User: The target is a universal stress protein from Oleiagrimonas.

Target sequence: MYKRILISTDGSEHSKRAIAQGVTLARSLGASVVGLNAAPSLSIDANKMDDISHSMEVEYRRAVEEQSRAMLSEIEKAAGEAGVSCQTHFLYGDPVHRSIIKAADDNHCDLVVMGSHGRGSVGTLLLGSVTQKVLAHDERPVLVVR

Starting minibinder: SVEERLAGATREERIEFFSTSYQKGIDQLQAYIAAGDGVDDEKADYLRAQIPVLRQMIARLSQ

The two are predicted to dock like this:
Amino acid sequence: MYKRILISTDGSEHSKRAIAQGVTLARSLGASVVGLNAAPSLSIDANKMDDISHSMEVEYRRAVEEQSRAMLSEIEKAAGEAGVSCQTHFLYGDPVHRSIIKAADDNHCDLVVMGSHGRGSVGTLLLGSVTQKVLAHDERPVLVVR
Amino acid sequence: SVEERLAGATREERIEFFSTSYQKGIDQLQAYIAAGDGVDDEKADYLRAQIPVLRQMIARLSQ
């Protein structure tokens, strides 16, 4: 029986369905939820375009963190409406799948819930690359939501 | 620095500076993705997804 469920979201339609199913499952099991959004860091060679690269990194970070707040608010709202205990985190990770696994470890999660595809995926029958890598490298159960 | 460049700038000058910086940043990001060095598939997919968002930020500055 699961007690602490990590729900990973990237704002995609698949991850939104993963939020709904993950929160419903947590309610049914009396489990708590840890919501996670992880994004890659942007590092540009500092020796080439310092002023422009720093401006771009700042704007990249601002955009990513604003999107993350909105995504994590979706998990918080869903958990709140279901009466499910919830904490949320945002992490920069490179590669992202390792950050998801580490967050699940650090928060003592016994299940990971995520969408089958992420942001930027188009019309493919294959699992998204982040989801494939989490399945390949994580030893705990993973619920993949289509 | 950006703060030094914008000292005493009008609102219109600040908007144009940030709009130009976003466009240059988008061009650099596209080149970074295309070069492929140090950019795995996960990172490339994510960065491509950010390009429309960054372009929308530029478009809002022009309104």
């Amino acid at each position: 029986m699961y007690k602490r469920i990590l729900i990973s979201t990237d704002g995609s339609e698949h991850s939104k369905r993963a939020i709904a199913q993950g929160v419903t499952l947590a309610r049914s099991l009396g489990a708590s939820v840890v919501g996670l959004n992880a994004a890659p860091s942007l590092s540009i060679d500092a020796n080439k375009m310092d002023d422009i690269s720093h401006s771009m990194e700042v704007e990249y970070r601002r955009a990513v963190e604003e999107q993350s707040r909105a995504m994590l608010s979706e998990i918080e709202k869903a958990a709140g409406e279901a009466g499910v205990s919830c904490q949320t985190h945002f992490l920069y990770g490179d590669p992202v799948h390792r950050s998801i696994i580490k967050a699940a470890d650090d928060n003592h999660c016994d299940l990971v819930v995520m969408g089958s595809h992420g942001r930027g995926s188009v019309g493919t029958l294959l699992l998204g690359s982040v989801t494939q890598k989490v399945l390949a490298h994580d030893e705990r159960p993973v619920l993949v939501v289509r | 620095s950006v703060e030094e460049r914008l000292a005493g700038a009008t609102r219109e000058e600040r908007i144009e500076f940030f709009s130009t910086s976003y466009q240059k940043g988008i061009d650099q990001l596209q080149a970074y993705i295309a070069a492929g060095d140090g950019v795995d598939d996960e990172k490339a997919d994510y960065l491509r997804a950010q390009i429309p968002v960054l372009r929308q930020m530029i478009a809002r500055l022009s309104q």

Expert: All structures and binding effects discussed here are computed predictions, not measurements.

User: After K43R/A49D/V53I/L54M, does the binder bind the target more or less avidly?

Expert: Less avidly, the prediction suggests. In the starting design, binder K43 touches target P40, S41 and D94, while binder L54 rests against target M56. The variant has no reliable pose, so the cause is unclear. The starting design remains the template, the best so far.

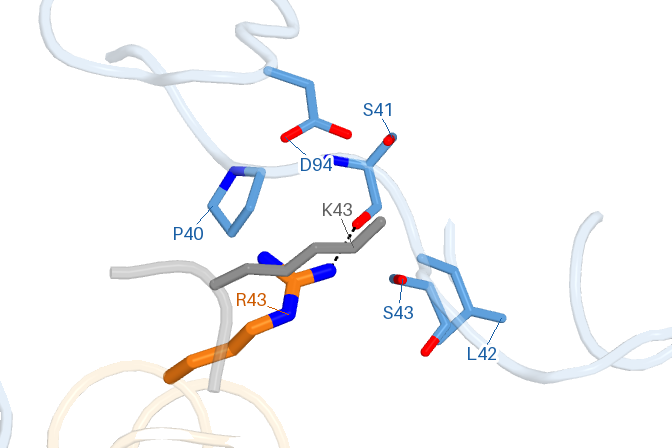
K43R near target P40, S41 and D94, with the old side chain gray, the new one orange and target residues blue. In every panel, a dashed line is a polar contact in that particular model; the text goes by what most predictions agree on, which may be fewer bonds.

User: Which binds more tightly, the F18H/Y46E/A49Y variant or the template?

Expert: The variant, by a large predicted margin. On the binder's third helix, Y49 hydrogen-bonds to target Q67 and R119, where alanine made no steady contact. Binder Y46 lay against target A39, P40, Y60 and V64; glutamate keeps only P40. Binder H18 makes no lasting contact. Relocating the aromatic ring may suit this surface, but the pose also shifts, and no substitution earns sole credit. This becomes the template.

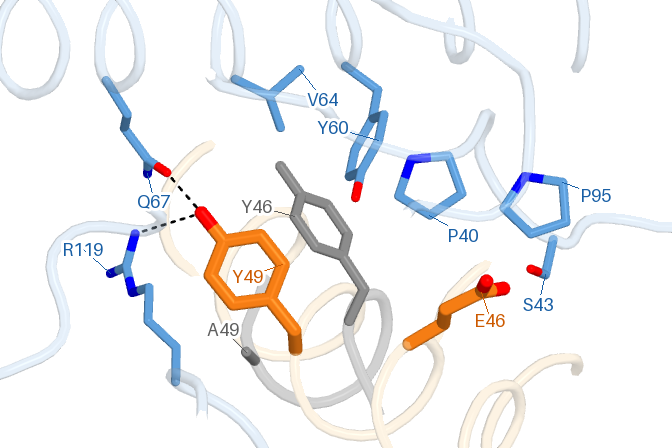
Y46E and A49Y with target P40, Y60, Q67 and R119.

User: What does R5I/V53I/M57W do to affinity?

Expert: It reduces predicted affinity sharply. Binder R5 loses its salt bridges to target D50 and D51. Binder I53 gives up valine's packing on target Y60 and V64, and W57 keeps target E59 but loses Y60 and A63. The pose shifts, perhaps because the larger side chains fit poorly.

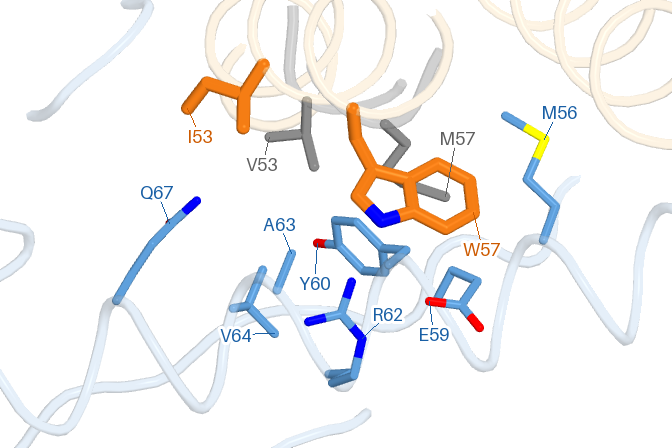
M57W and V53I beside target E59, Y60, A63 and V64.

User: Is Y32R/D41K/E42D a good or bad idea for binding?

Expert: Neither; predicted binding holds steady. The shorter binder D42 trades target V96, H97 and V130 for S129 but keeps the salt bridge to K133, which may cushion the change. Binder R32 gains a hydrogen bond to the target S43 backbone, and binder K41 has no steady partner. The template stays.

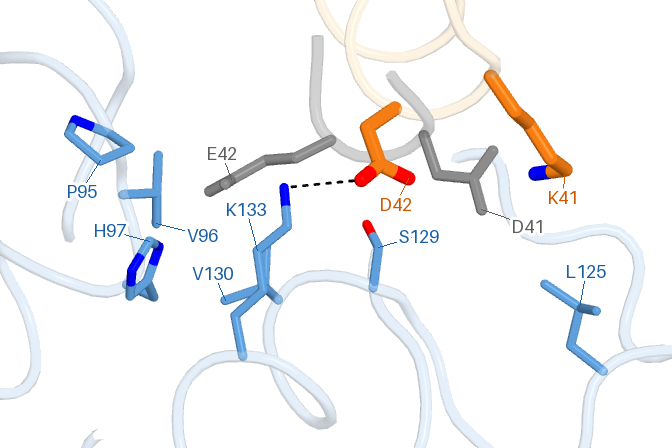
E42D and D41K near target H97, S129 and K133.

User: Is E42R/Q50L/R60Q bad news for binding?

Expert: Yes, predicted binding suffers badly, and no dependable pose emerges. Binder E42 paired with target K133, which arginine would probably repel. Leucine cannot reproduce binder Q50's hydrogen bonds to target S41 and S43, and binder Q60 lacks the charge that paired with target E66. Any of these could matter.

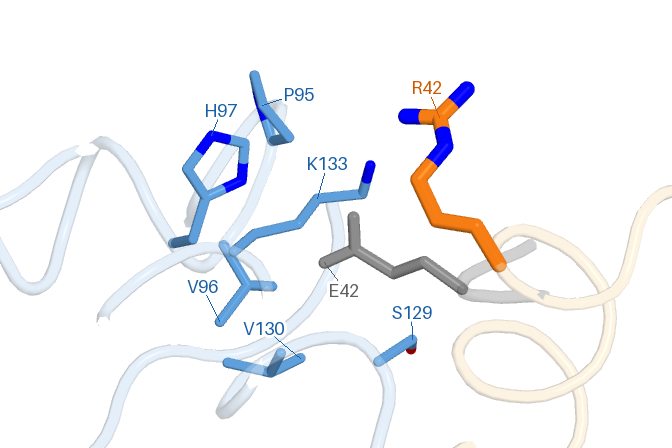
E42R beside target V96, H97 and K133.

User: After S21A/E42D/R48H/Q50P, is binding more or less avid?

Expert: Much less avid in the model. Binder P50 still touches target L42 and Y60 but loses glutamine's hydrogen bonds, and proline may distort the third helix. Binder D42 now merely rests against target K133, while binder A21 and H48 only graze the target. Since E42D was tolerated earlier, Q50P is the likelier cause.

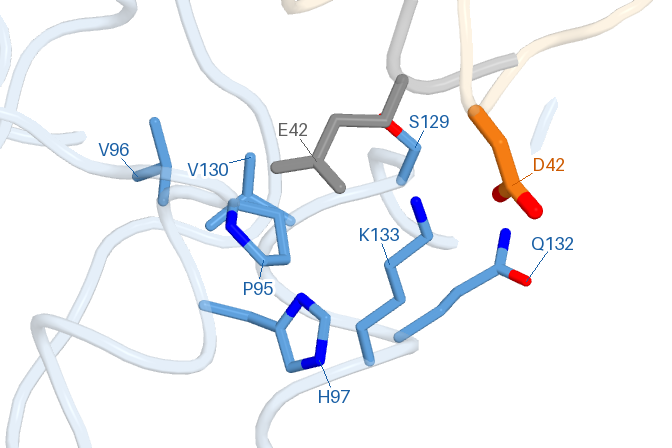
E42D with target H97, S129 and K133.

User: Compare R5L/Y32K/Y49A/V53E with the template: which binds more tightly?

Expert: The template, by a wide computed margin. Binder A49 loses tyrosine's contacts with target Q67 and R119. Binder E53 picks up both partners but leaves V64 and sets a charge against Y60. Binder L5 loses arginine's salt bridges, while binder K32 bonds to the target S43 backbone. The new polar contacts apparently cannot offset the losses.

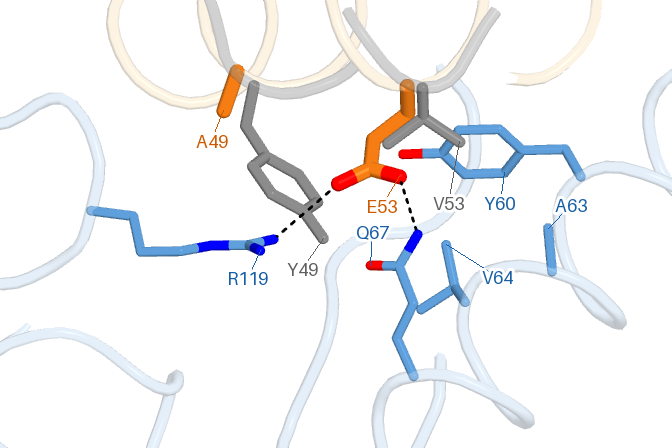
V53E and Y49A among target Y60, V64, Q67 and R119.

User: How does Y32K/G38D/Y49F/R60P affect affinity?

Expert: It lowers predicted affinity. Binder F49 still lies against target R119 but lacks the hydroxyl for hydrogen bonding. Binder P60 loses the salt bridge to target E66 and may disturb the helix end. Binder K32 again reaches the target S43 backbone, and binder D38, in a loop, has no steady contact.

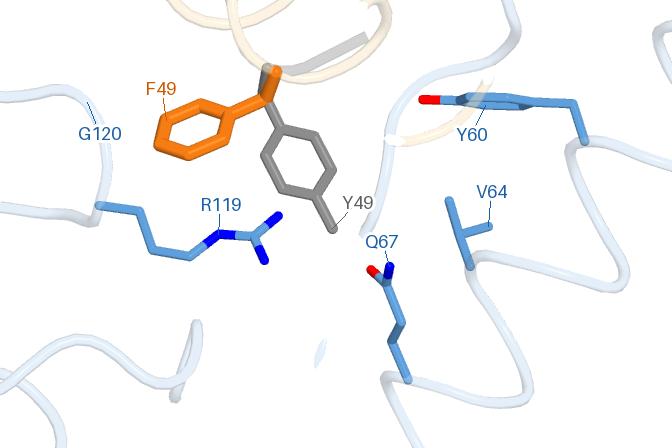
Y49F near target Q67, R119 and G120.

User: R5L/K43Q/Y49F: good idea or bad idea?

Expert: Neither, as modelled binding is about the same. Binder L5 gives up the salt bridges to target D50 and D51, binder Q43 drops a hydrogen bond to target S43, and binder F49 keeps only its packing on target R119. Those polar contacts look dispensable, which points toward R60P or G38D in the previous trial.

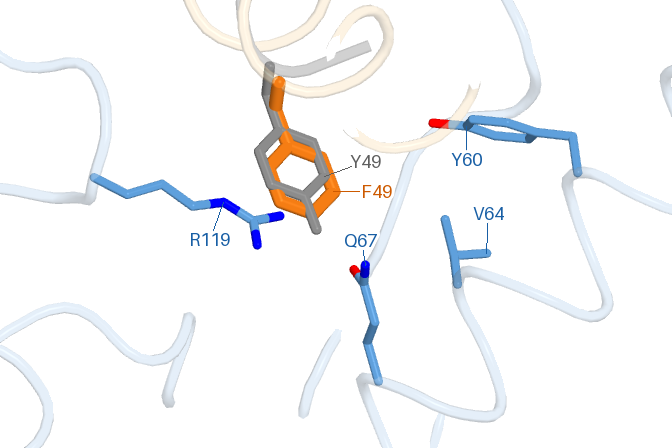
Y49F beside target Q67 and R119.

User: Does S1R/V2R/E46I spell trouble for binding?

Expert: No, the predicted effect is neutral. The arginines at the binder's N-terminus gain no firm contact, and the backbone hydrogen bond to target D51 fades. Binder I46 touches target S43 instead of P40. Binder E42 loses backbone partners at target V96 and H97, but binder D41 gains bonds to target S129, possibly compensating.

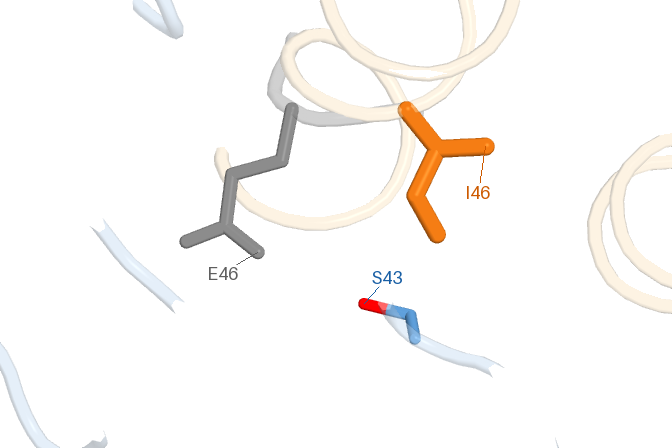
E46I near target S43, with the old binder laid onto the new pose.

User: With Y22F/D41L/D45H, does the binder bind more or less avidly?

Expert: Far less avidly, by prediction, with no trustworthy pose. In the template, binder Y22 meets target M56, binder D41 brushes target S129, and binder D45 hydrogen-bonds to that serine beside G120. Histidine may fit poorly against this loop, though the substitutions cannot be separated.

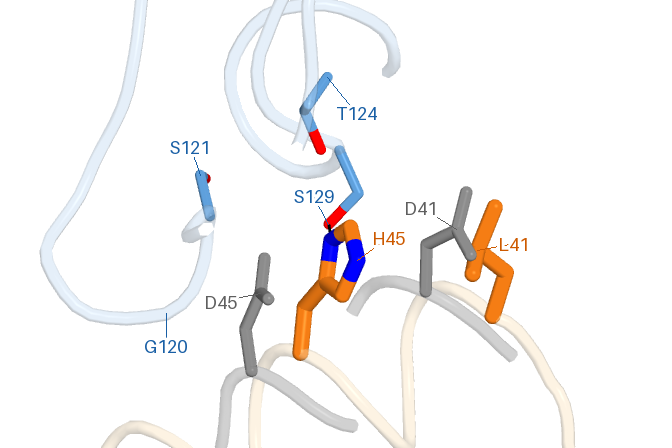
D45H and D41L near target G120 and S129.

User: Which holds the target more tightly, S19A/Q30E/Y32K/P52A or the template?

Expert: The variant is predicted to, and it becomes the template. The contacts don't explain why: binder K32 only skims target S43, as tyrosine did, the other substituted residues make no steady contact, and binder Y49 even loses its hydrogen bond to target R119. Replacing P52 with alanine may steady the binder's third helix, but that is an inference.

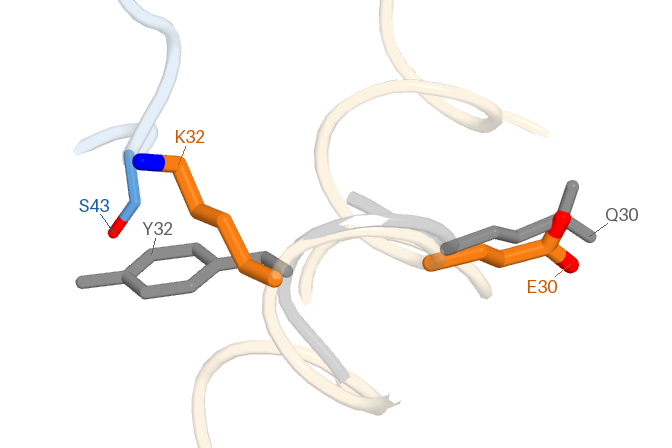
Y32K and Q30E with target S43.

User: What happens to affinity with G25D/L29R/E42R/D45Y?

Expert: It is expected to fall. Binder R42 abandons target H97 and K133 for P95. Binder Y45 swaps its bond to target S129 for one to D10 and lies against G120 and V130. Binder D25 meets target M56, binder R29 leaves target I44, and binder Q28 loses target I44 and D45. The charge reversal near target K133 is one plausible cause.

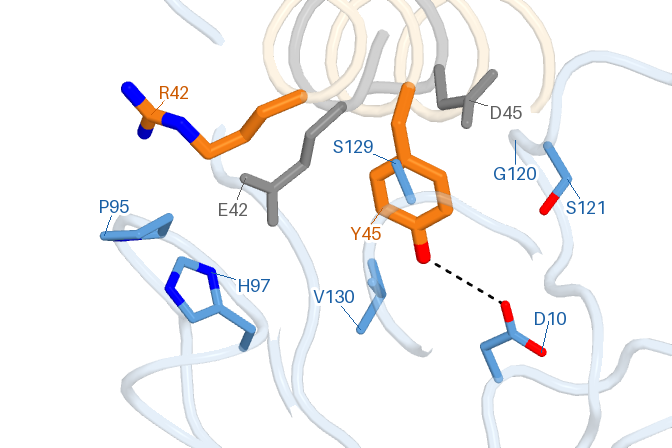
E42R and D45Y among target D10, P95, H97 and S129.

User: Would R5N/S21I/E46Q be a good or bad idea?

Expert: Neither; computed binding is essentially unchanged. Binder I21 gains nonpolar contact with target I52 and M56, binder Q46 adds target V96 to P40, and binder N5 loses the salt bridge to target D50. These changes may be minor or may cancel. The template stays.

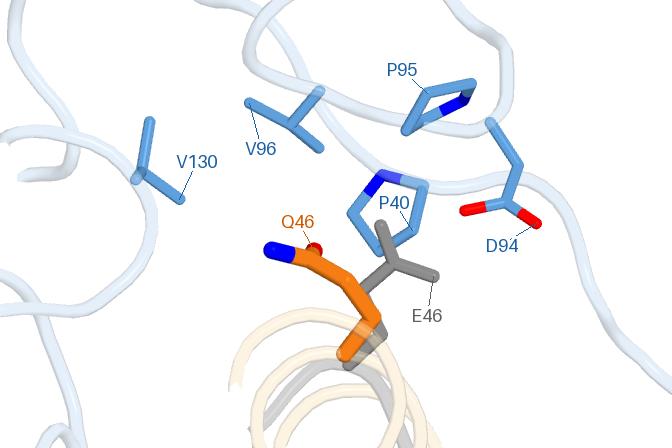
E46Q beside target P40 and V96.

User: Is S1N/Q28V/E42T/E46Y bad news for binding?

Expert: Yes, predicted binding drops. Binder T42 bonds to target S129 but loses H97 and K133. Binder V28 loses glutamine's bond to the target D45 backbone, and binder N1 only brushes target D51. Binder Y46 spreads across target P40, P95, V96 and V130, yet that extra packing apparently falls short.

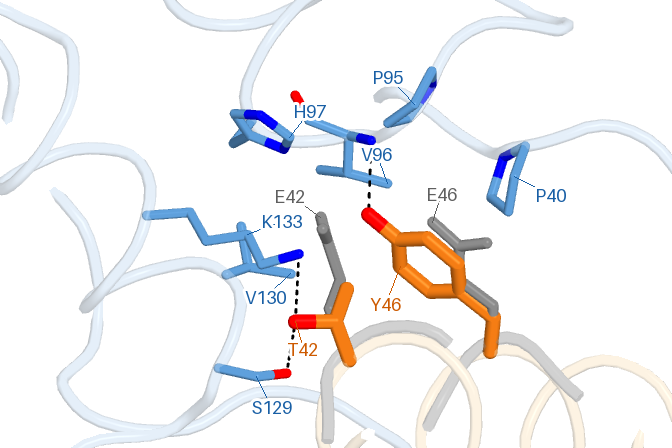
E42T and E46Y with target P40, V96, S129 and K133.

User: After Y22Q/L54F/M57R, is binding more or less avid?

Expert: Much less avid, the model suggests. Binder Q22 leaves target M56 to bond with E59. Binder R57 also pairs with target E59, giving up Y60 and A63. Binder F54 adds target L42 and Y60, while binder R60 loses target E66. Trading nonpolar packing for polar contacts seems costly here, though F54's bulk could contribute.

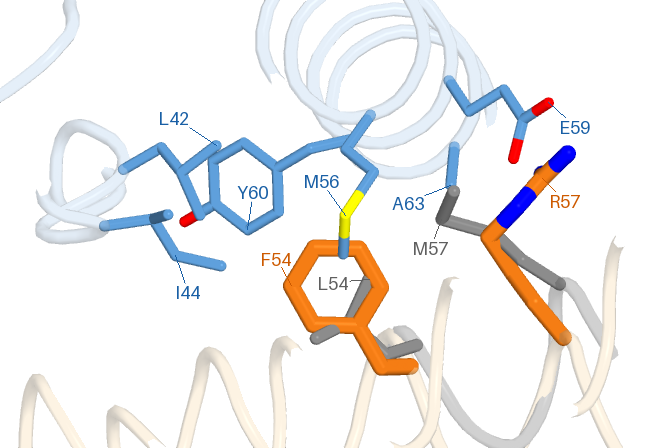
M57R and L54F near target M56, E59, Y60 and A63.

User: Which design is best overall, and what does this target want?

Expert: The best carries F18H/Y46E/A49Y plus S19A/Q30E/Y32K/P52A. It has a confidently modelled interface and is predicted to bind far better than the start.

Final sequence: SVEERLAGATREERIEFHATSYQKGIDQLEAKIAAGDGVDDEKADELRYQIAVLRQMIARLSQ

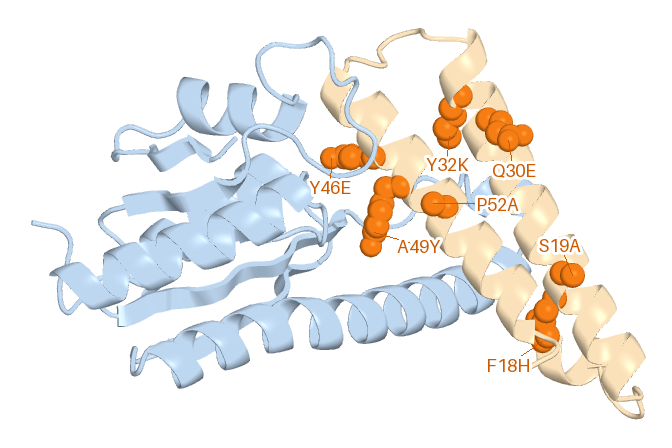
The final complex, with the target pale blue, the binder pale orange and side chains that differ from the start as orange spheres.

Substitutions always came in groups, so preferences at single positions are inferred. The predictions favor nonpolar packing by binder Y22, V53, L54 and M57 against the target helix bearing M56, Y60, A63 and V64. They also favor an aromatic ring at binder position 49, tyrosine or phenylalanine, against target R119.

Around that core, they favor an acid at binder position 42 facing target K133, binder D45 beside target S129, binder R60 opposite target E66, and binder Q28 and Q50 bonding to the backbone of the target's S41 to D45 loop. Binder positions 5, 32 and 46 appear more tolerant.

The predictions argue against proline in the binder's third helix, a positive charge at its position 42, and added bulk or charge at its positions 53 and 57.